Side-chain replacements in a minibinder against a HicB-like antitoxin

The target is a protein from Rhodospirillales that contains a HicB-like antitoxin domain, and the sequence studied may be only part of it.

Target sequence: MAARYYPAILEKSSTGFGVHFPDLDGCTSAGETMEQAAANAEEALALHLSGMRKDGDRIPEPTPLDQVRADPDVTEAARILVRADLPAGRCAST

The site spans strands, loops and a helical face. The strands carry Glu11, His20 and Thr28 to Ala30, the loops include Ser13 to Gly16, Asp25, Glu32 and Asp57, and the helical face runs from Gln36 to Asp55. The binder is a 93-residue miniprotein that begins with no reliably predicted position on the target.

Starting binder sequence: QEISEEGLAAFFKSMVEEFSNPDKSLSDKLRKLNLLFYEIVPAIKDNPELLKVGMPLLKEIIKSPELDRVERRFFRQNYKELRRLLKKAERRQ

All structures and binding outcomes described here come from computation, and none has been measured. Each variant is made from the best design so far and compared with it.

1. The first variant changes binder tyrosine 38 to glutamate, in helix 2. With the starting complex unresolved, the tyrosine has no assignable partner. Predicted binding worsens with this replacement, and the starting design is kept. The variant also lacks a dependable placement, so contacts cannot explain the result.

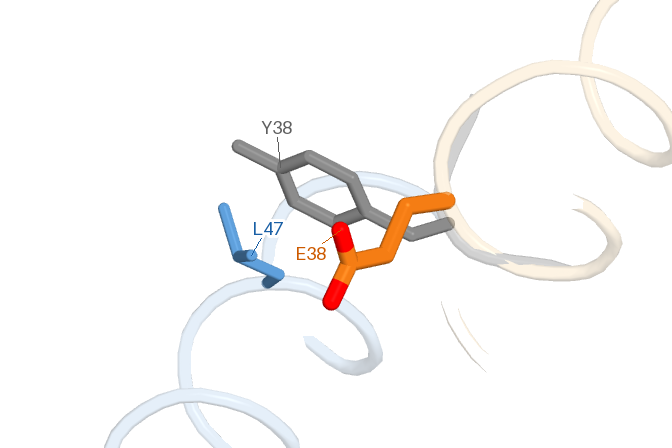
Tyrosine 38 to glutamate near target Leu47, with the old binder laid onto the new pose; in close-ups the old side chain is gray, the new one orange and target residues blue. The close-ups each come from a single predicted structure, whose polar contacts are dashed; only those that persist from model to model count as bonds in the text.

2. In helix 4, binder arginine 84, whose partners are likewise unknown, is changed to asparagine. In our computational screen, this is predicted to weaken binding, and the arginine stays. The complex remains unresolved. Losing a long, positive side chain could matter against an acidic surface, but that is only an inference.

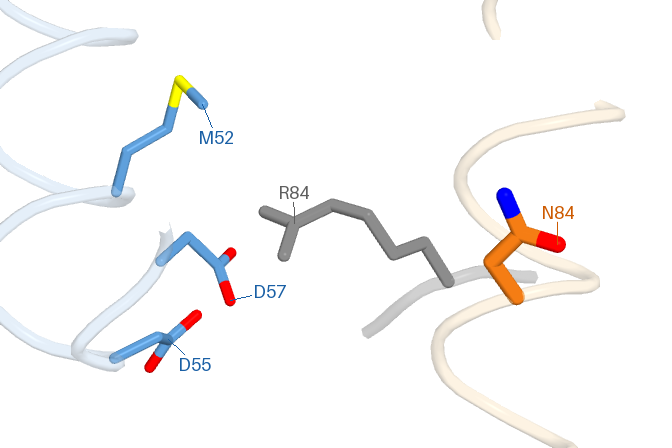
Arginine 84 to asparagine, with target Met52, Asp55 and Asp57.

3. One turn further along, binder lysine 88, also without defined contacts, is changed to glutamine. When glutamine is introduced, the modelled complex is weaker, and the replacement is dropped. Again a positive charge is removed, and again no trustworthy structure shows why that costs anything.

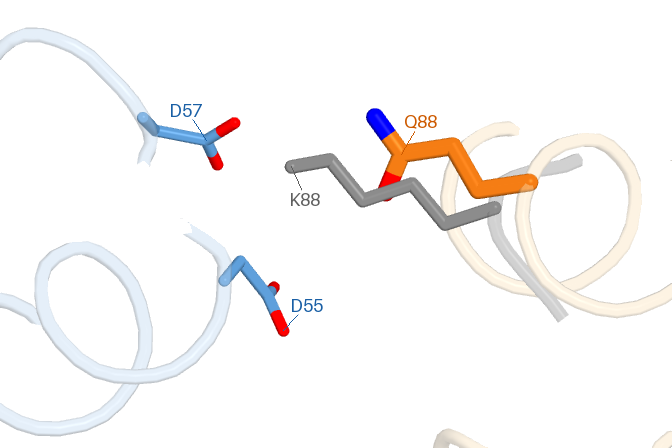
Lysine 88 to glutamine, with target Asp55 and Asp57.

4. This variant changes binder leucine 30 to phenylalanine in helix 2 and lysine 45 to arginine in a loop. Neither original residue has an established contact. Predicted binding improves with the pair, and both are carried forward. The binder now has a credible placement, with Phe30 against target Ser29 and Ala30, and Arg45 in a salt bridge with target Asp55. A flat ring can cover small strand residues, and arginine pairs well with a carboxylate, but the credit cannot be divided between them.

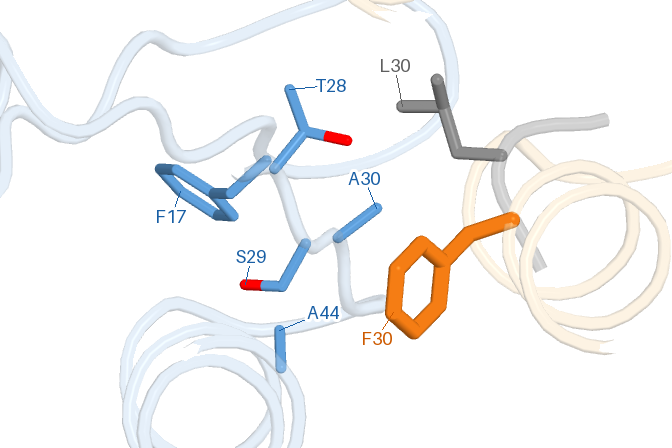
Leucine 30 to phenylalanine, with target Phe17, Thr28, Ser29, Ala30 and Ala44.

5. Binder glutamate 71, which hydrogen-bonds from helix 4 to target Thr15, is changed to histidine. The screen predicts that this weakens binding, so the glutamate is retained. The placement of the binder becomes uncertain again. The glutamate may help steady the complex beside this target loop, although the histidine's own contacts cannot be judged.

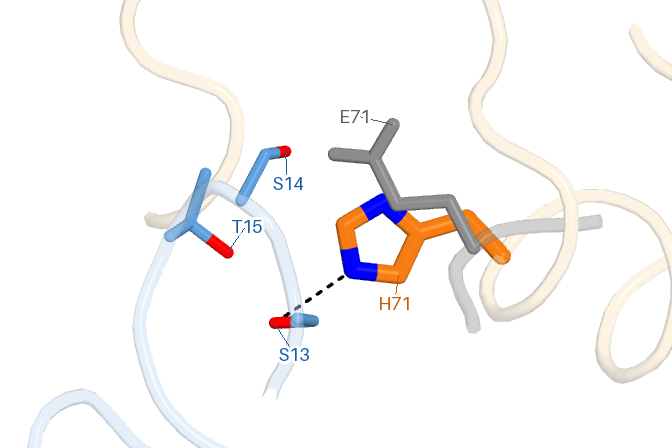
Glutamate 71 to histidine, with target Ser13, Ser14 and Thr15.

6. Binder proline 42, in helix 2 and without a persistent target contact, is changed to serine. With serine introduced, the predicted complex is tighter, and this becomes the best design so far. Ser42 makes no lasting contact either, but the binder shifts. Its Leu26 backbone gains a hydrogen bond to target Glu32, its Ser27 bonds to Asn40, and its Arg31 forms a salt bridge with Glu43, while its Asp68 loses contacts with Ser13 and Ser14. Proline lacks the amide hydrogen used in helical bonding, so its removal plausibly lets helix 2 settle differently.

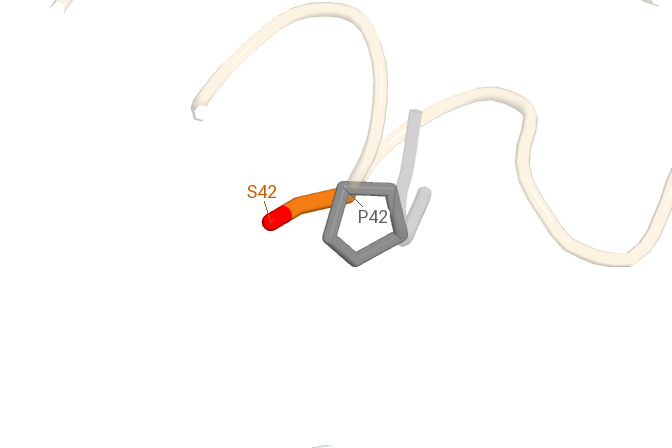
Proline 42 to serine, with the old binder laid onto the new pose and no target residue close enough to draw.

7. Binder tyrosine 38, which now only grazes target Gly51 and Lys54, is changed to glutamine. Predicted binding improves greatly, and the replacement is carried forward. Gln38 rests against target Leu47 and hydrogen-bonds to its backbone. Elsewhere, binder Arg69 gains a bond to the backbone of Lys12, although binder Glu81 comes close to the like charges of Asp25 and Asp57. Glutamine is slimmer than tyrosine and can donate a hydrogen bond to a backbone carbonyl. Glutamate normally cannot, which may explain the first variant, though that was tested in a different background.

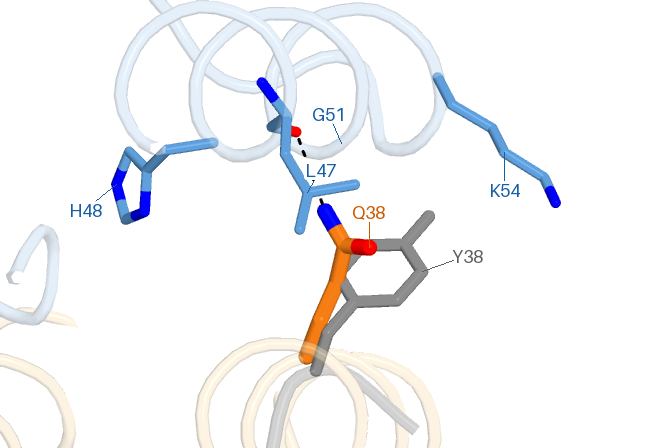
Tyrosine 38 to glutamine, with target Leu47, His48, Gly51 and Lys54.

8. Binder serine 25, a loop residue in marginal contact with target Glu32, is changed to threonine. Our screen predicts essentially unchanged binding, and the serine is kept. Threonine lies more fully against Glu32, but an extra methyl group beside a charged residue apparently adds little.

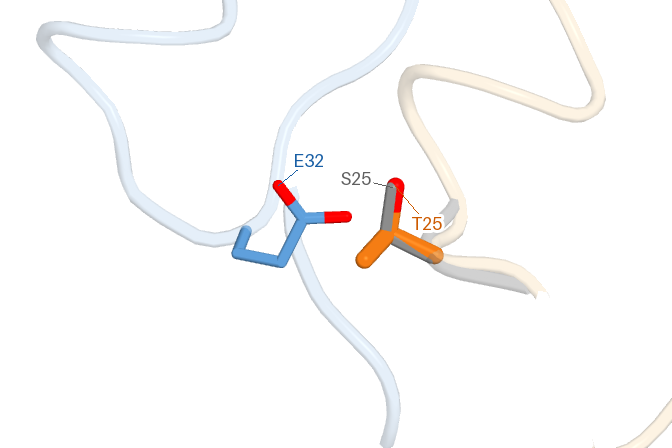
Serine 25 to threonine, with target Glu32.

9. Binder aspartate 68, a loop residue that at this stage hydrogen-bonds to target Ser13 and Thr15, is changed to tyrosine. When tyrosine is introduced, the modelled complex is about as tight as before, and the aspartate stays. The ring leans on Thr15 in place of those bonds. Binder Arg31 gains packing against Glu43, while binder Leu26 and Val70 lose theirs against Gly16 and Gly18. The gains and losses seem to cancel.

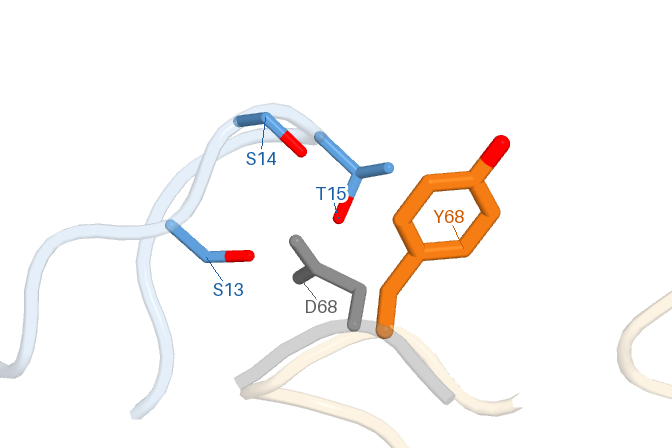
Aspartate 68 to tyrosine, with target Ser13, Ser14 and Thr15.

10. Binder serine 64, in a loop with no regular target partner, is changed to aspartate. Predicted binding holds, and the replacement is not adopted. The aspartate also stays clear of the target, which probably explains why its charge is tolerated.

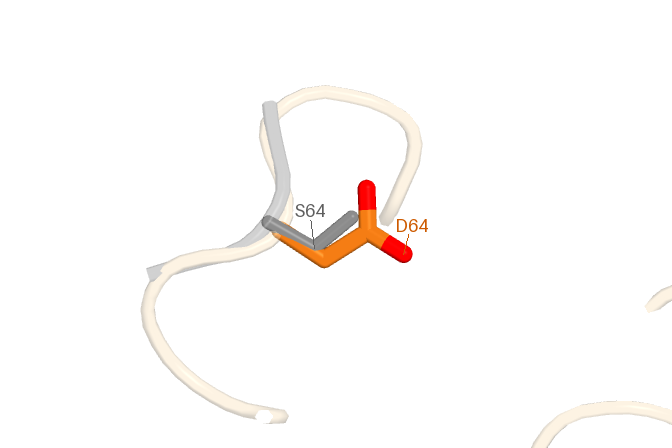
Serine 64 to aspartate, with no target residue close enough to draw.

11. Binder arginine 31 is changed to isoleucine. From helix 2, the arginine hydrogen-bonds to target Asn40 and forms a salt bridge with Glu43. In the screen, isoleucine is predicted to leave binding about the same, and the best design so far stands. Ile31 keeps no consistent target contact, so the arginine's bonds appear dispensable, perhaps because water competes for them.

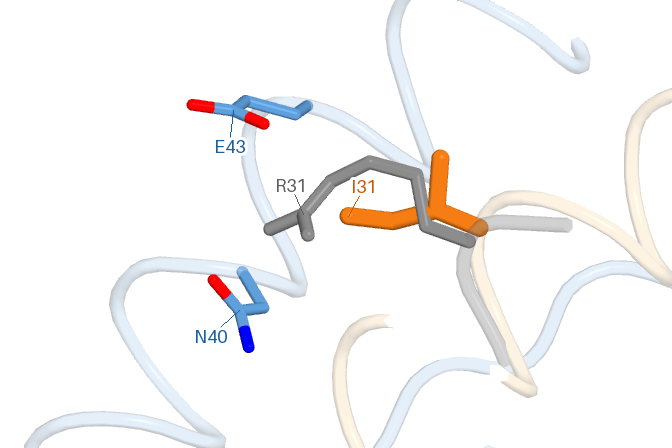
Arginine 31 to isoleucine, with target Asn40 and Glu43.

12. This variant changes binder arginine 31 to lysine and tyrosine 79 to leucine. The arginine engages target Asn40 and Glu43, while the tyrosine, in helix 4, has no stable target contact. With both introduced, the predicted complex is weaker, and neither is kept. Lys31 retains only the salt bridge, and Leu79 stays off the target. Binder Gln77 gains contacts with Gly26 and binder Glu81 moves away from Asp25, but Gln38 loses its bond to the Leu47 backbone. Since position 31 tolerates isoleucine, Leu79 may be disturbing the binder's own packing, but neither replacement is tested alone.

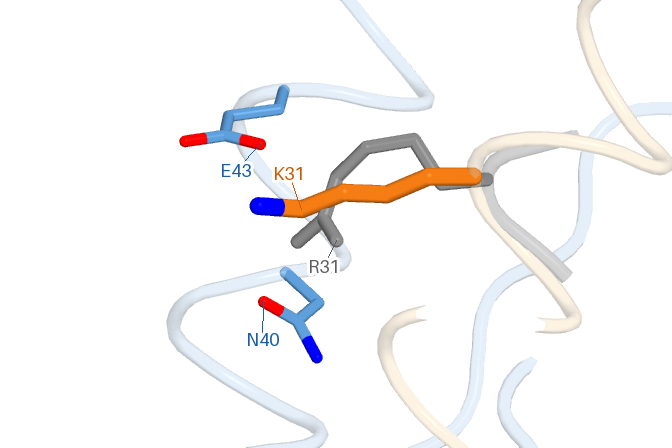
Arginine 31 to lysine, with target Asn40 and Glu43.

13. In helix 4, binder glutamate 81 is changed to leucine and lysine 88 to arginine. The glutamate touches target Asp25 and sits near the like charge of Asp57, while the lysine forms a salt bridge with Asp57. Predicted binding holds with the pair, which is not carried forward. Leu81 lies against Asp25 and Gly26, Arg88 preserves the bridge, and binder Arg84 switches its own bridge from Asp57 to Asp25. Removing the apparent repulsion brings no net benefit in this combination.

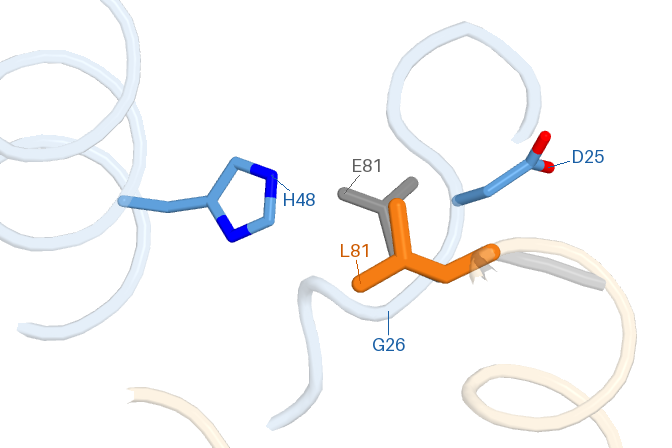
Glutamate 81 to leucine, with target Asp25, Gly26 and His48.

14. Also in helix 4, binder valine 70 is changed to glycine and leucine 85 to lysine. The valine sits against target Ser13 and Gly18, whereas the leucine only brushes Asp57. Our screen predicts that the pair weakens binding greatly, and both are discarded. Gly70 scarcely reaches Ser13, and although Lys85 gains a salt bridge with Asp57, binder Leu26 and Ser27 lose their hydrogen bonds to Glu32. Glycine removes packing and tends to loosen helices, making it a plausible cause, but the loss of Leu85 may also contribute.

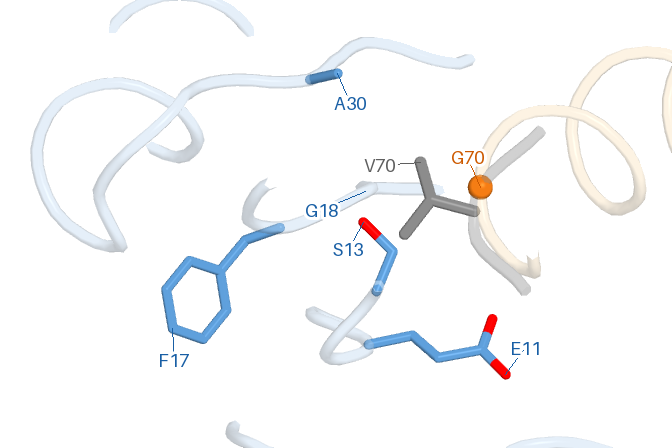
Valine 70 to glycine, with target Glu11, Ser13, Phe17, Gly18 and Ala30.

15. Binder arginine 73, in helix 4, is changed to aspartate. The arginine forms a salt bridge with target Glu11, lies against His20 and hydrogen-bonds to the backbone of the target's own Asp73. When aspartate is introduced, the modelled complex is weaker, so the arginine remains. The short acid loses these contacts and puts a like charge near Glu11, which probably accounts for the decline. New salt bridges from binder Arg69 to Glu11 and binder Lys80 to target Asp71 do not compensate.

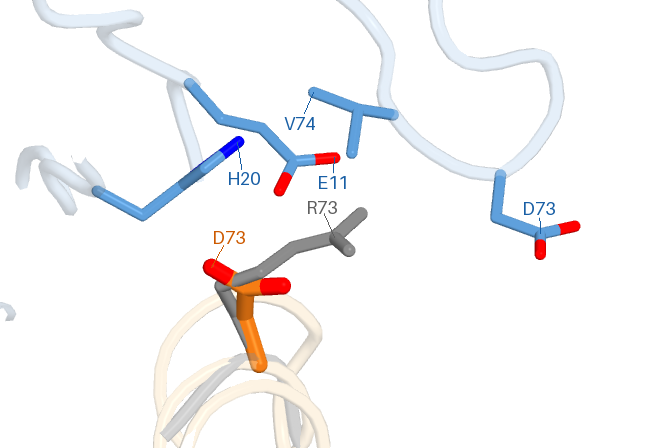
Arginine 73 to aspartate, with target Glu11, His20, Asp73 and Val74.

16. Binder arginine 31, with its bonds to target Asn40 and Glu43, is changed to histidine. Predicted binding holds, and the arginine is kept. His31 makes only a glancing contact with Glu43, supporting the inference from isoleucine that this position contributes little.

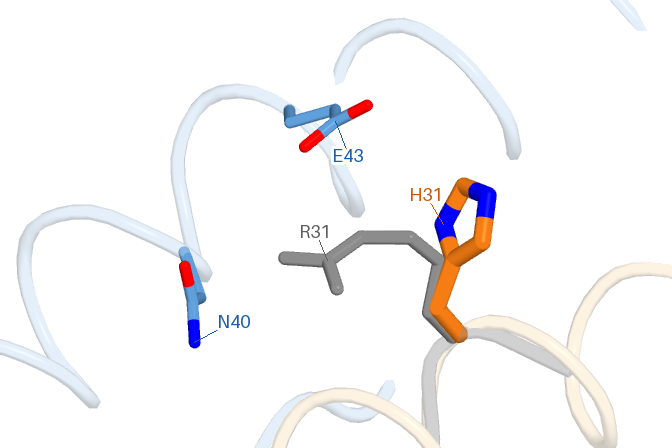
Arginine 31 to histidine, with target Asn40 and Glu43.

The best design overall is variant 7, which changes leucine 30 to phenylalanine, tyrosine 38 to glutamine, proline 42 to serine and lysine 45 to arginine. Its predicted binding is far better than that of the start, and its interface is modelled with confidence.

Final binder sequence: QEISEEGLAAFFKSMVEEFSNPDKSLSDKFRKLNLLFQEIVSAIRDNPELLKVGMPLLKEIIKSPELDRVERRFFRQNYKELRRLLKKAERRQ

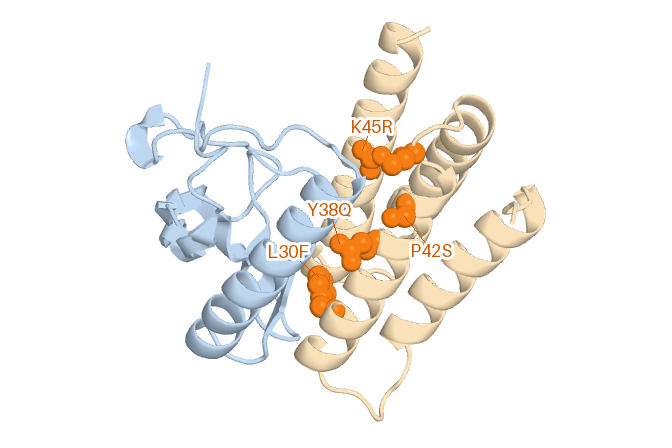
The whole final complex, with the target pale blue, the binder pale orange and side chains that differ from the start as orange spheres.

Against this target, the predictions favor an interface carried by two binder helices. In helix 2, the clearest preference is for glutamine at 38, a neutral hydrogen-bond donor that meets target Leu47. Serine is preferred to proline at 42, and in the final model it bonds to target Asp55. An aromatic ring at 30, over target Thr28 to Ala30, is favored jointly with arginine at 45, beside Asp55 and Asp57. Binder Leu26, Ser27, Asn34 and Leu35 add packing and hydrogen bonds, though none is varied.

In helix 4, the predictions favor arginine at 73, facing target Glu11 and His20, and positive side chains at 84 and 88, near Asp57. They also support keeping Glu71 and, less directly, a nonpolar side chain such as valine at 70. Positions 25, 31, 64 and 68 tolerate the single replacements tried. The choices to avoid are an acid at 73 or, on weaker evidence, at 38, the loss of positive charge at 84 or 88, and the pairings of Gly70 with Lys85 and Lys31 with Leu79.